A minibinder against a Sphingomonas UrcA family protein

The target is a protein of the UrcA family from Sphingomonas, and the sequence shown may be one domain of it.

Target sequence: MILLALAIQAVTPAPAPESDIVVIGRKLDAWRSKLTSEKGRVTCVTKVSTGDAEIDAIGCTVMTECFPKSRSAFEATTAKGLSRGERKRLMTVAEQAMLACVMPRRDELVGDLVARRRAVEGRGA

Its site combines an exposed strand, R32 to E38, with a helical surface bearing nonpolar residues such as M63, F67, F74 and L99. Charged side chains line the margins.

Starting binder, 64 residues: GKKENLYFALNRKEFKDMTKEEFIALIKEIMADDPENMEKALKRLEEEDFDLFPEFFMIFIAEN

Folding the sequences together gives this model.
Amino acid sequence: MILLALAIQAVTPAPAPESDIVVIGRKLDAWRSKLTSEKGRVTCVTKVSTGDAEIDAIGCTVMTECFPKSRSAFEATTAKGLSRGERKRLMTVAEQAMLACVMPRRDELVGDLVARRRAVEGRGA
Amino acid sequence: GKKENLYFALNRKEFKDMTKEEFIALIKEIMADDPENMEKALKRLEEEDFDLFPEFFMIFIAEN
């Protein structure tokens, strides 16, 4: 009975198709951007598009929302007289602060997009 | 005020596993139309150890 139990568990159905969240997340892995900040004005430019304007917009929305919260930490990395070790440590702090905002907002906006697309598909069916 | 630029890439690979050549290619890809900033980023790559987060690549450059 041990071999039968293992065989039942080992012979599982093929994995479900990848979710829309996973597909969109993979497309965002290819997204590249430049964010410019000058006199409190923040602009975001897609440098490498995902091929999907709504997904690109998620990237720029997240960057534009999150950079101002971490801006002072990034500015600290440019101070004169920093050793290389000090600059690296300060850059790590800035990156961690940016990620703490970016990751949950990205996930939230991807979820919103998936929900919108599913609602449209349901009306079309 | 200063003009600040943040170049950002989500990465399909962990950045600590990238070769120097892969980093150079990434910098050239995202900074192609900013040649002065690209040159600064490439010089920084040559002169500094770097420790990047696995999922992100960020370059921050402040200008006058």
């Amino acid at each position: 009975m041990i071999l039968l139990a293992l065989a039942i568990q080992a012979v599982t159905p093929a994995p479900a198709p990848e979710s829309d969240i996973v597909v969109i997340g993979r497309k965002l892995d290819a997204w590249r951007s430049k964010l410019t900040s000058e006199k409190g004005r923040v602009t975001c430019v897609t440098k490498v598009s995902t091929g999907d304007a709504e997904i690109d917009a998620i990237g720029c929305t997240v960057m534009t929302e999150c950079f101002p919260k971490s801006r002072s930490a990034f500015e600290a990395t440019t101070a004169k007289g920093l050793s290389r070790g000090e600059r690296k440590r300060l850059m790590t702090v800035a990156e961690q602060a940016m990620l703490a905002c970016v990751m949950p907002r990205r996930d939230e906006l991807v979820g919103d997009l998936v929900a919108r697309r599913r609602a449209v598909e349901g009306r079309g069916a | 005020g200063k003009k600040e630029n943040l170049y950002f890439a989500l990465n399909r690979k962990e950045f600590k596993d990238m070769t120097k050549e892969e980093f150079i290619a990434l910098i050239k890809e995202i900074m192609a139309d900013d040649p002065e900033n690209m040159e600064k980023a490439l010089k920084r790559l040559e002169e500094e150890d770097f420790d990047l987060f696995p999922e992100f690549f960020m370059i921050f450059i402040a200008e006058n």

The binder pairs its first strand with the target's strand and lays its second against the helices. All structures here are computed, as is every verdict on whether a substitution strengthens, weakens or maintains binding. Each design is compared with the baseline, the best design up to that point. Substitutions are always in the binder.

Design 1. N to D at position 5, in the first strand, is combined with I to L at position 30, in the second helix. The modelled interaction becomes much weaker, and both are dropped. D5 keeps the asparagine's packing on target K34 and hydrogen bond to T36, and L30 still meets target R32. The pose shifts, however, and binder E29 and D34 stop packing on target V48 and K34. The contacts do not reveal which substitution is responsible.

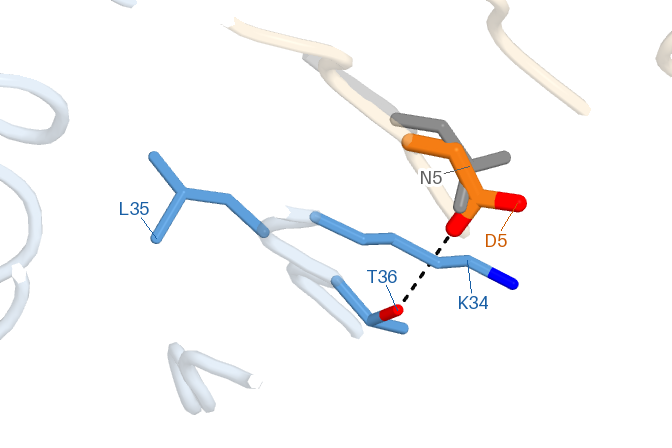
N to D at position 5 near target K34, L35 and T36, with the old side chain gray, the new one orange and target residues blue. Only one of the repeated predictions is pictured each time, with dashes for its possible hydrogen bonds; the discussion ignores those that don't recur across predictions.

Design 2. L to I at position 10, in the loop after the first strand, weakens the modelled interaction. Leucine rests against target D29, whereas isoleucine only grazes its surroundings, including L28, W31, V102 and R106. Branching closer to the backbone probably keeps it from settling on this surface. Leucine stays.

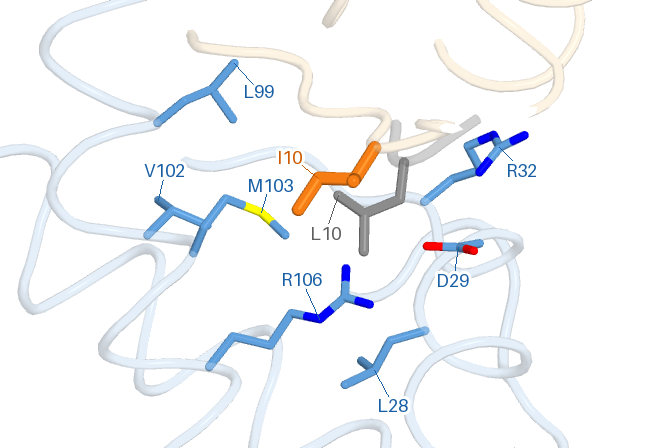
L to I at position 10, with target L28, D29, R32, V102 and R106.

Design 3. The first strand receives E to D at position 4 and F to Y at position 8. The modelled interaction is far weaker, and neither is kept. Position 4 retains its backbone bond to target S37 but loses its salt bridge to R71. Position 8 still touches target M63 but leaves W31, and in the shifted pose binder N5 loses its hydrogen bond to target T36. The tyrosine hydroxyl may suit this nonpolar spot poorly, though the pair alone cannot establish that.

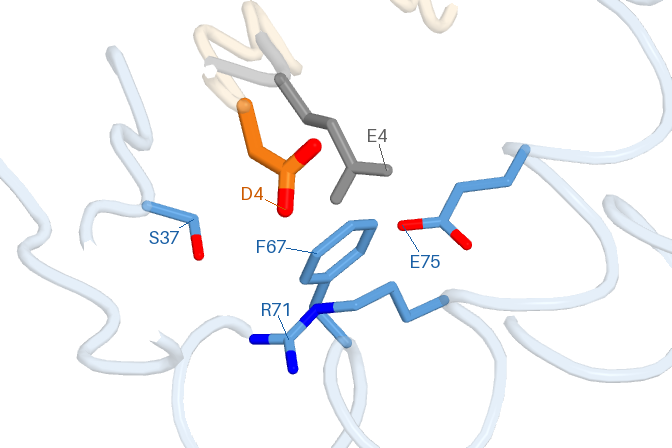
E to D at position 4, with target S37, F67, R71 and E75.

Design 4. With F to V at position 60, in the second strand, the modelled interaction weakens sharply. The phenylalanine lies against target F67, F74 and T78; with valine, no reliable binding arrangement is predicted. A small side chain presumably cannot span this aromatic patch, and F60 is retained.

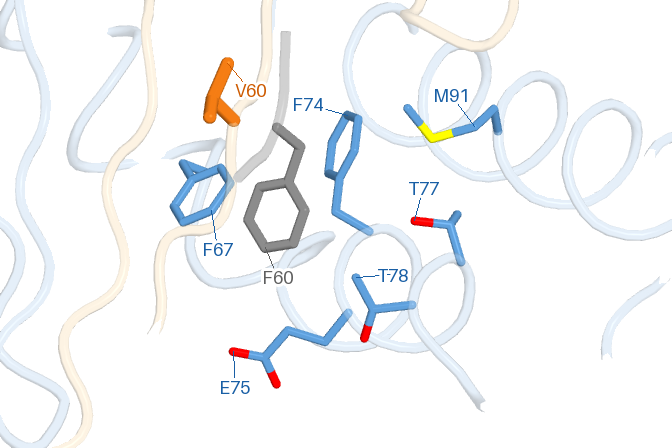
F to V at position 60, with target F67, F74, T78 and M91.

Design 5. E to D at position 4, now alone, strengthens the modelled interaction and gives a new baseline. Aspartate no longer packs on target R71, but keeps the salt bridge to it and the backbone bond to S37, and remains near the like-charged E75. Binder F60 gains contact with target E75. These small differences do not clearly explain the gain, but the result points to Y8, alone or together with D4, as the trouble in design 3.

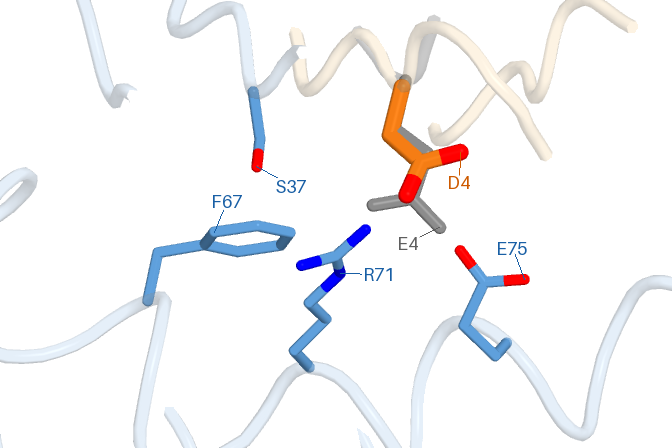
E to D at position 4, beside target S37, R71 and E75.

Design 6. Two loop substitutions, L to F at position 10 and D to E at position 34, make the modelled interaction stronger. In the baseline, L10 touches target M103 and R106; the broader phenylalanine also covers L28, W31 and V102. The longer E34 keeps the salt bridge to target K34 and adds one to K47, while binder D4 loses its bridge to target R71. Fuller nonpolar packing and added charge pairing are both plausible causes, and the credit cannot be divided. Both substitutions join D4 in the baseline.

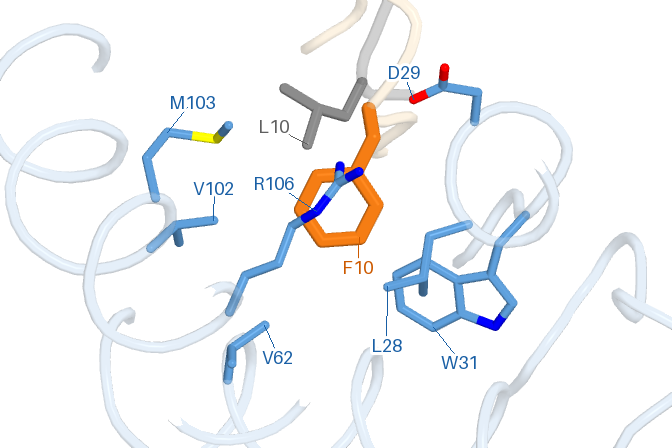
L to F at position 10, with target L28, W31, V102, M103 and R106.

Design 7. E to F at position 48, in a loop, leaves the modelled interaction much weaker and is discarded. The glutamate has no persistent target contact in this baseline, yet its replacement yields no dependable pose. Lost contacts cannot account for this. An exposed aromatic ring may disturb the loop, or fit badly near the target's basic R87 and K88.

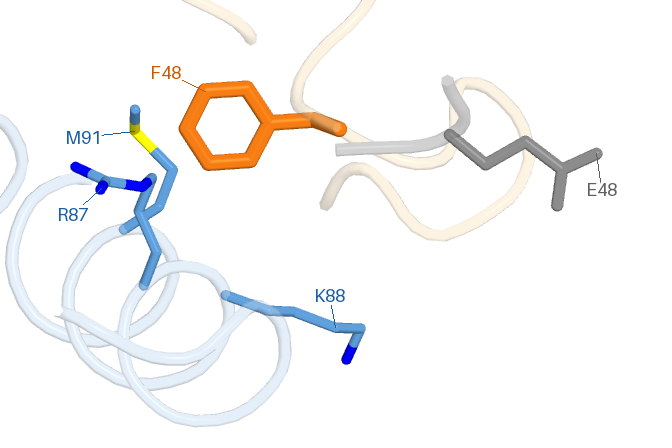
E to F at position 48, near target R87, K88 and M91.

Design 8. The modelled interaction weakens when M to R is introduced at position 58, in the second strand. Methionine nestles among target F74, E95, M98 and L99, whereas arginine touches only M91 and forms no salt bridge with E95. This largely nonpolar recess seems to favor a flexible, uncharged side chain, so M58 remains.

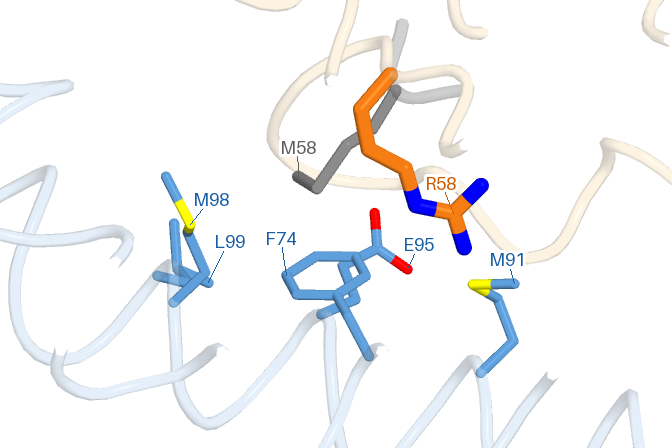
M to R at position 58, with target F74, M91, E95, M98 and L99.

Design 9. E to Q at position 29, in the second helix, accompanies F to I at loop position 50. The modelled interaction is essentially unchanged, and the baseline stands. Glutamine packs on target V48 as glutamate does, suggesting that this contact needs no charge. Position 50 gives up only a glancing contact with target K88.

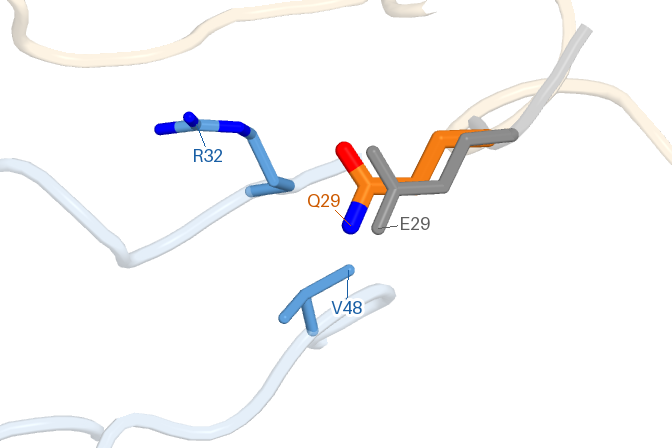
E to Q at position 29, with target R32 and V48.

Design 10. F to L at position 8 greatly weakens the modelled interaction. Phenylalanine packs on target M63 while its backbone bonds to S33. Leucine does neither and meets target K34 in a shifted pose, where binder N5 also loses its bond to target T36. The ring probably helps hold the paired strands in place, and it is kept.

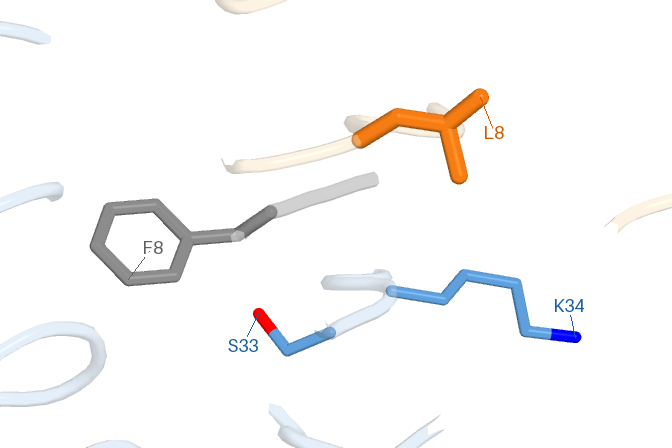
F to L at position 8 near target S33 and K34, with the old binder laid onto the new pose.

Design 11. K to S at position 2, in the first strand, is paired with E to F at position 48. The modelled interaction is far weaker, and both are set aside. K2 only brushes target S37, E38 and K39, and E48 has no lasting contact, but no trustworthy pose emerges without them. F48 is the likely cause, since it has this effect by itself in design 7.

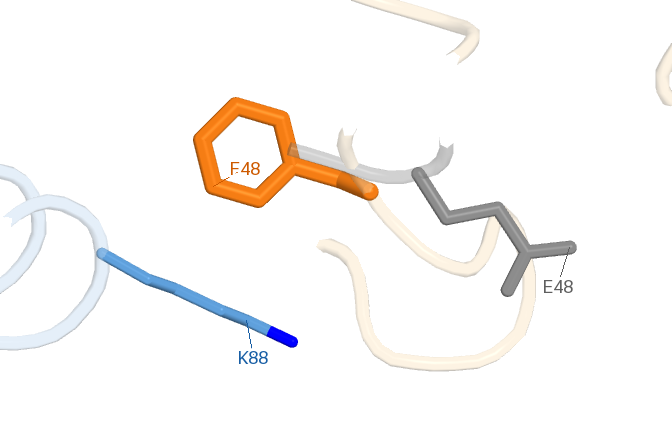
E to F at position 48 near target K88, with the variant laid onto the earlier design's pose.

Design 12. F to I at position 50, taken alone, holds the modelled interaction about level and is not adopted. The faint contact with target K88 disappears. Nearby, binder D49 gains a salt bridge to target R87, while binder D51 approaches the like-charged target E95. The ring at position 50 appears to contribute little.

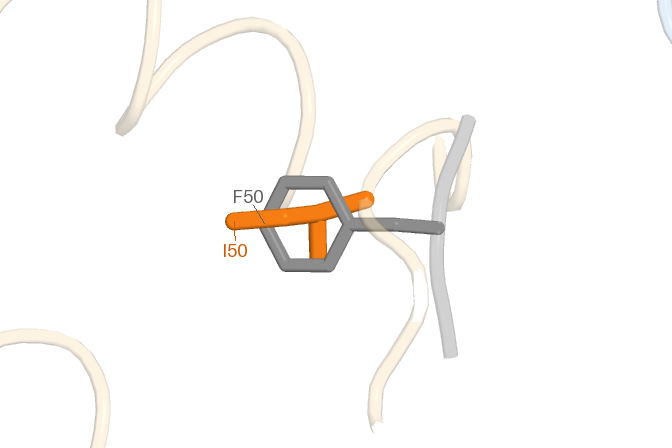
F to I at position 50, with no target residue close enough to be drawn.

Design 13. K to S at position 2, on its own, makes no appreciable difference to the modelled interaction. Serine skims target S37, E38 and K39 just as lysine does, so the positive charge seems dispensable. This further implicates F48 in design 11. The baseline keeps K2.

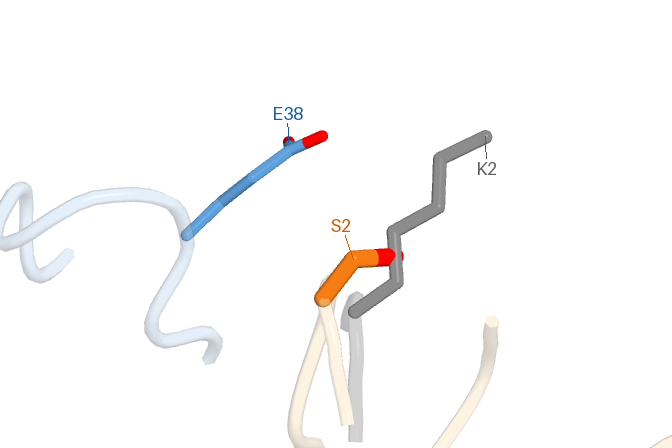
K to S at position 2, beside target E38.

Design 14. F to V at position 8 and E to K at position 29 together give a weaker modelled interaction, and neither is carried forward. Valine keeps the backbone pairing with target S33 and the contact with M63, though a further bond to S33 is lost. K29 scarcely reaches target V48, and binder L26 leaves target R32. Valine's preference for strands may explain why the pairing survives here but not with leucine. Either the missing ring or a lysine near the target's basic R32 could cause the decline.

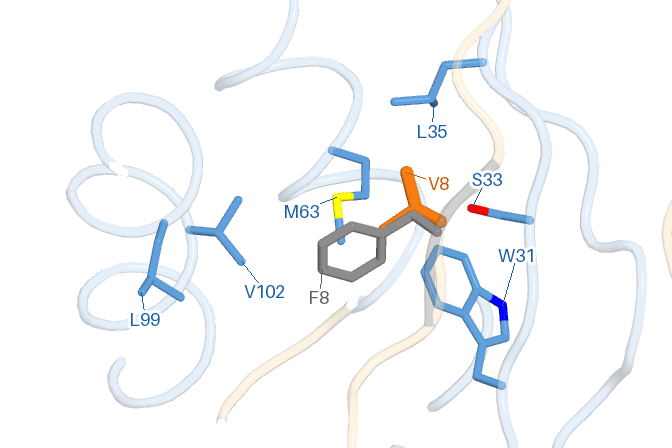
F to V at position 8, with target W31, S33, L35 and M63.

Design 15. L to F at position 26, in the second helix, comes with F to Y at position 60. The modelled interaction gets weaker, so the baseline is retained. F26 lies on target R32 as leucine does. Y60 keeps target F67 and F74 but exchanges M91 for the polar E75 and T78. The hydroxyl may draw the ring toward the edge of the patch, although a cost from the bulkier F26 cannot be excluded.

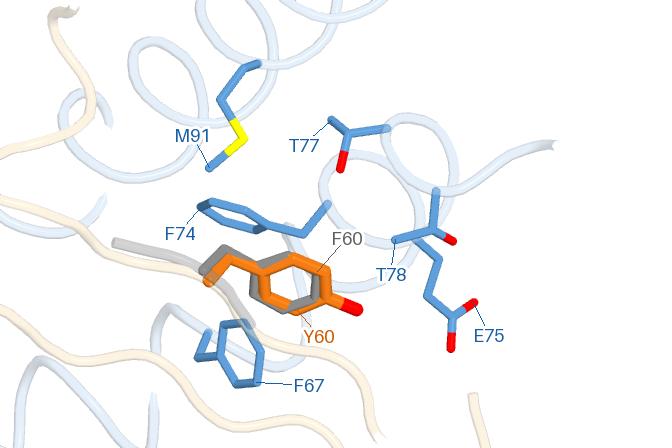
F to Y at position 60, with target F67, F74, E75, T78 and M91.

Design 16. Combining I to L at position 30 with F to A at position 60 weakens the modelled interaction severely, and both are dropped. L30 preserves the packing on target R32 and the backbone bond to K47. Alanine only grazes target F74 and T78, abandoning F67 and M91, and binder L6 comes away from target M63 and F74. The loss of the ring is a likely cause, as in design 4, but L30 also appears in the much weaker design 1 and may contribute.

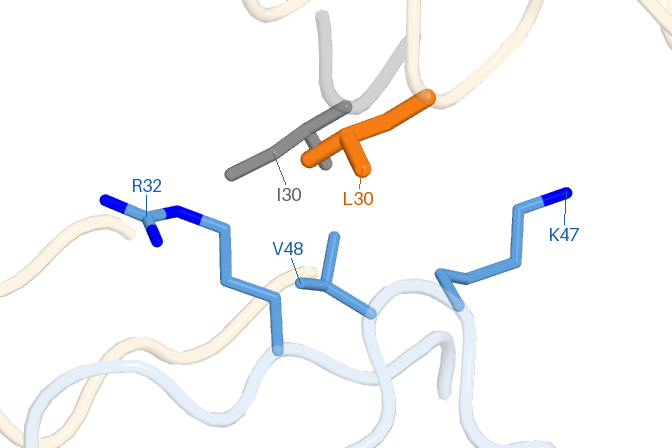
I to L at position 30, with target R32, K47 and V48.

Design 17. After L to E at loop position 52, the modelled interaction stays about the same. Neither side chain makes a sustained contact with the target, which probably explains why a charge is tolerated here. The baseline is unchanged.

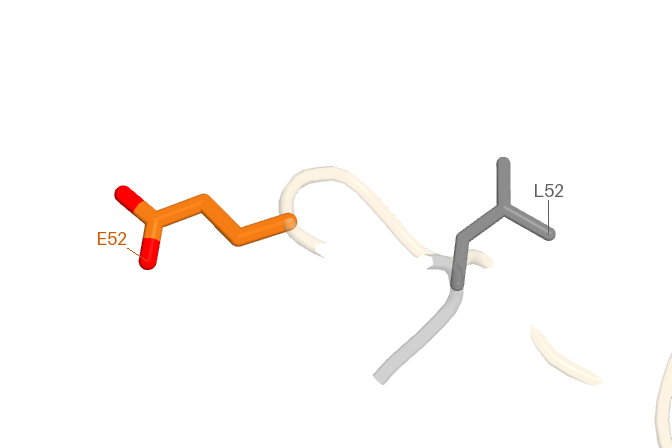
L to E at position 52, with the old binder laid onto the new pose and no target residue close enough to be drawn.

The best design overall is design 6, which carries E to D at position 4, L to F at position 10 and D to E at position 34. Its modelled interaction is far stronger than that of the starting binder, and its interface is predicted with confidence.

Final sequence: GKKDNLYFAFNRKEFKDMTKEEFIALIKEIMADEPENMEKALKRLEEEDFDLFPEFFMIFIAEN

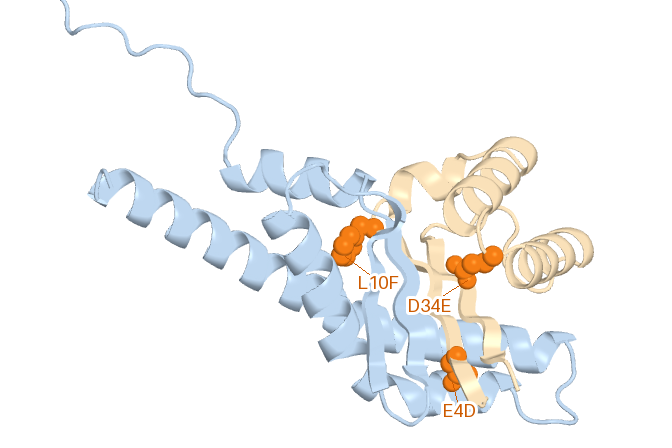
The final complex, with the target pale blue, the binder pale orange and the side chains that differ from the start as orange spheres.

The predictions favor a binder that pairs its backbone, at positions 4, 6 and 8, with target S37, L35 and S33, and sets nonpolar side chains against the neighboring helices. Binder L6 and F8 meet target M63, M58 fills the recess by target F74, M98 and L99, and F60 covers target F67 and F74. Phenylalanine is the preferred residue among those tried at positions 8 and 60. At the margins, aspartate is favored over glutamate at position 4. A phenylalanine at position 10, reaching target W31 and V102, and a glutamate at position 34, bridging target K34 and K47, are favored as a pair.

The predictions argue against smaller side chains at positions 8 and 60, isoleucine at 10, arginine at 58 and phenylalanine at 48. Tyrosine at 8 or 60 and leucine at 30 are suspect, though seen only alongside other substitutions. Positions 2, 50 and 52 accept the replacements tried with little change in predicted binding.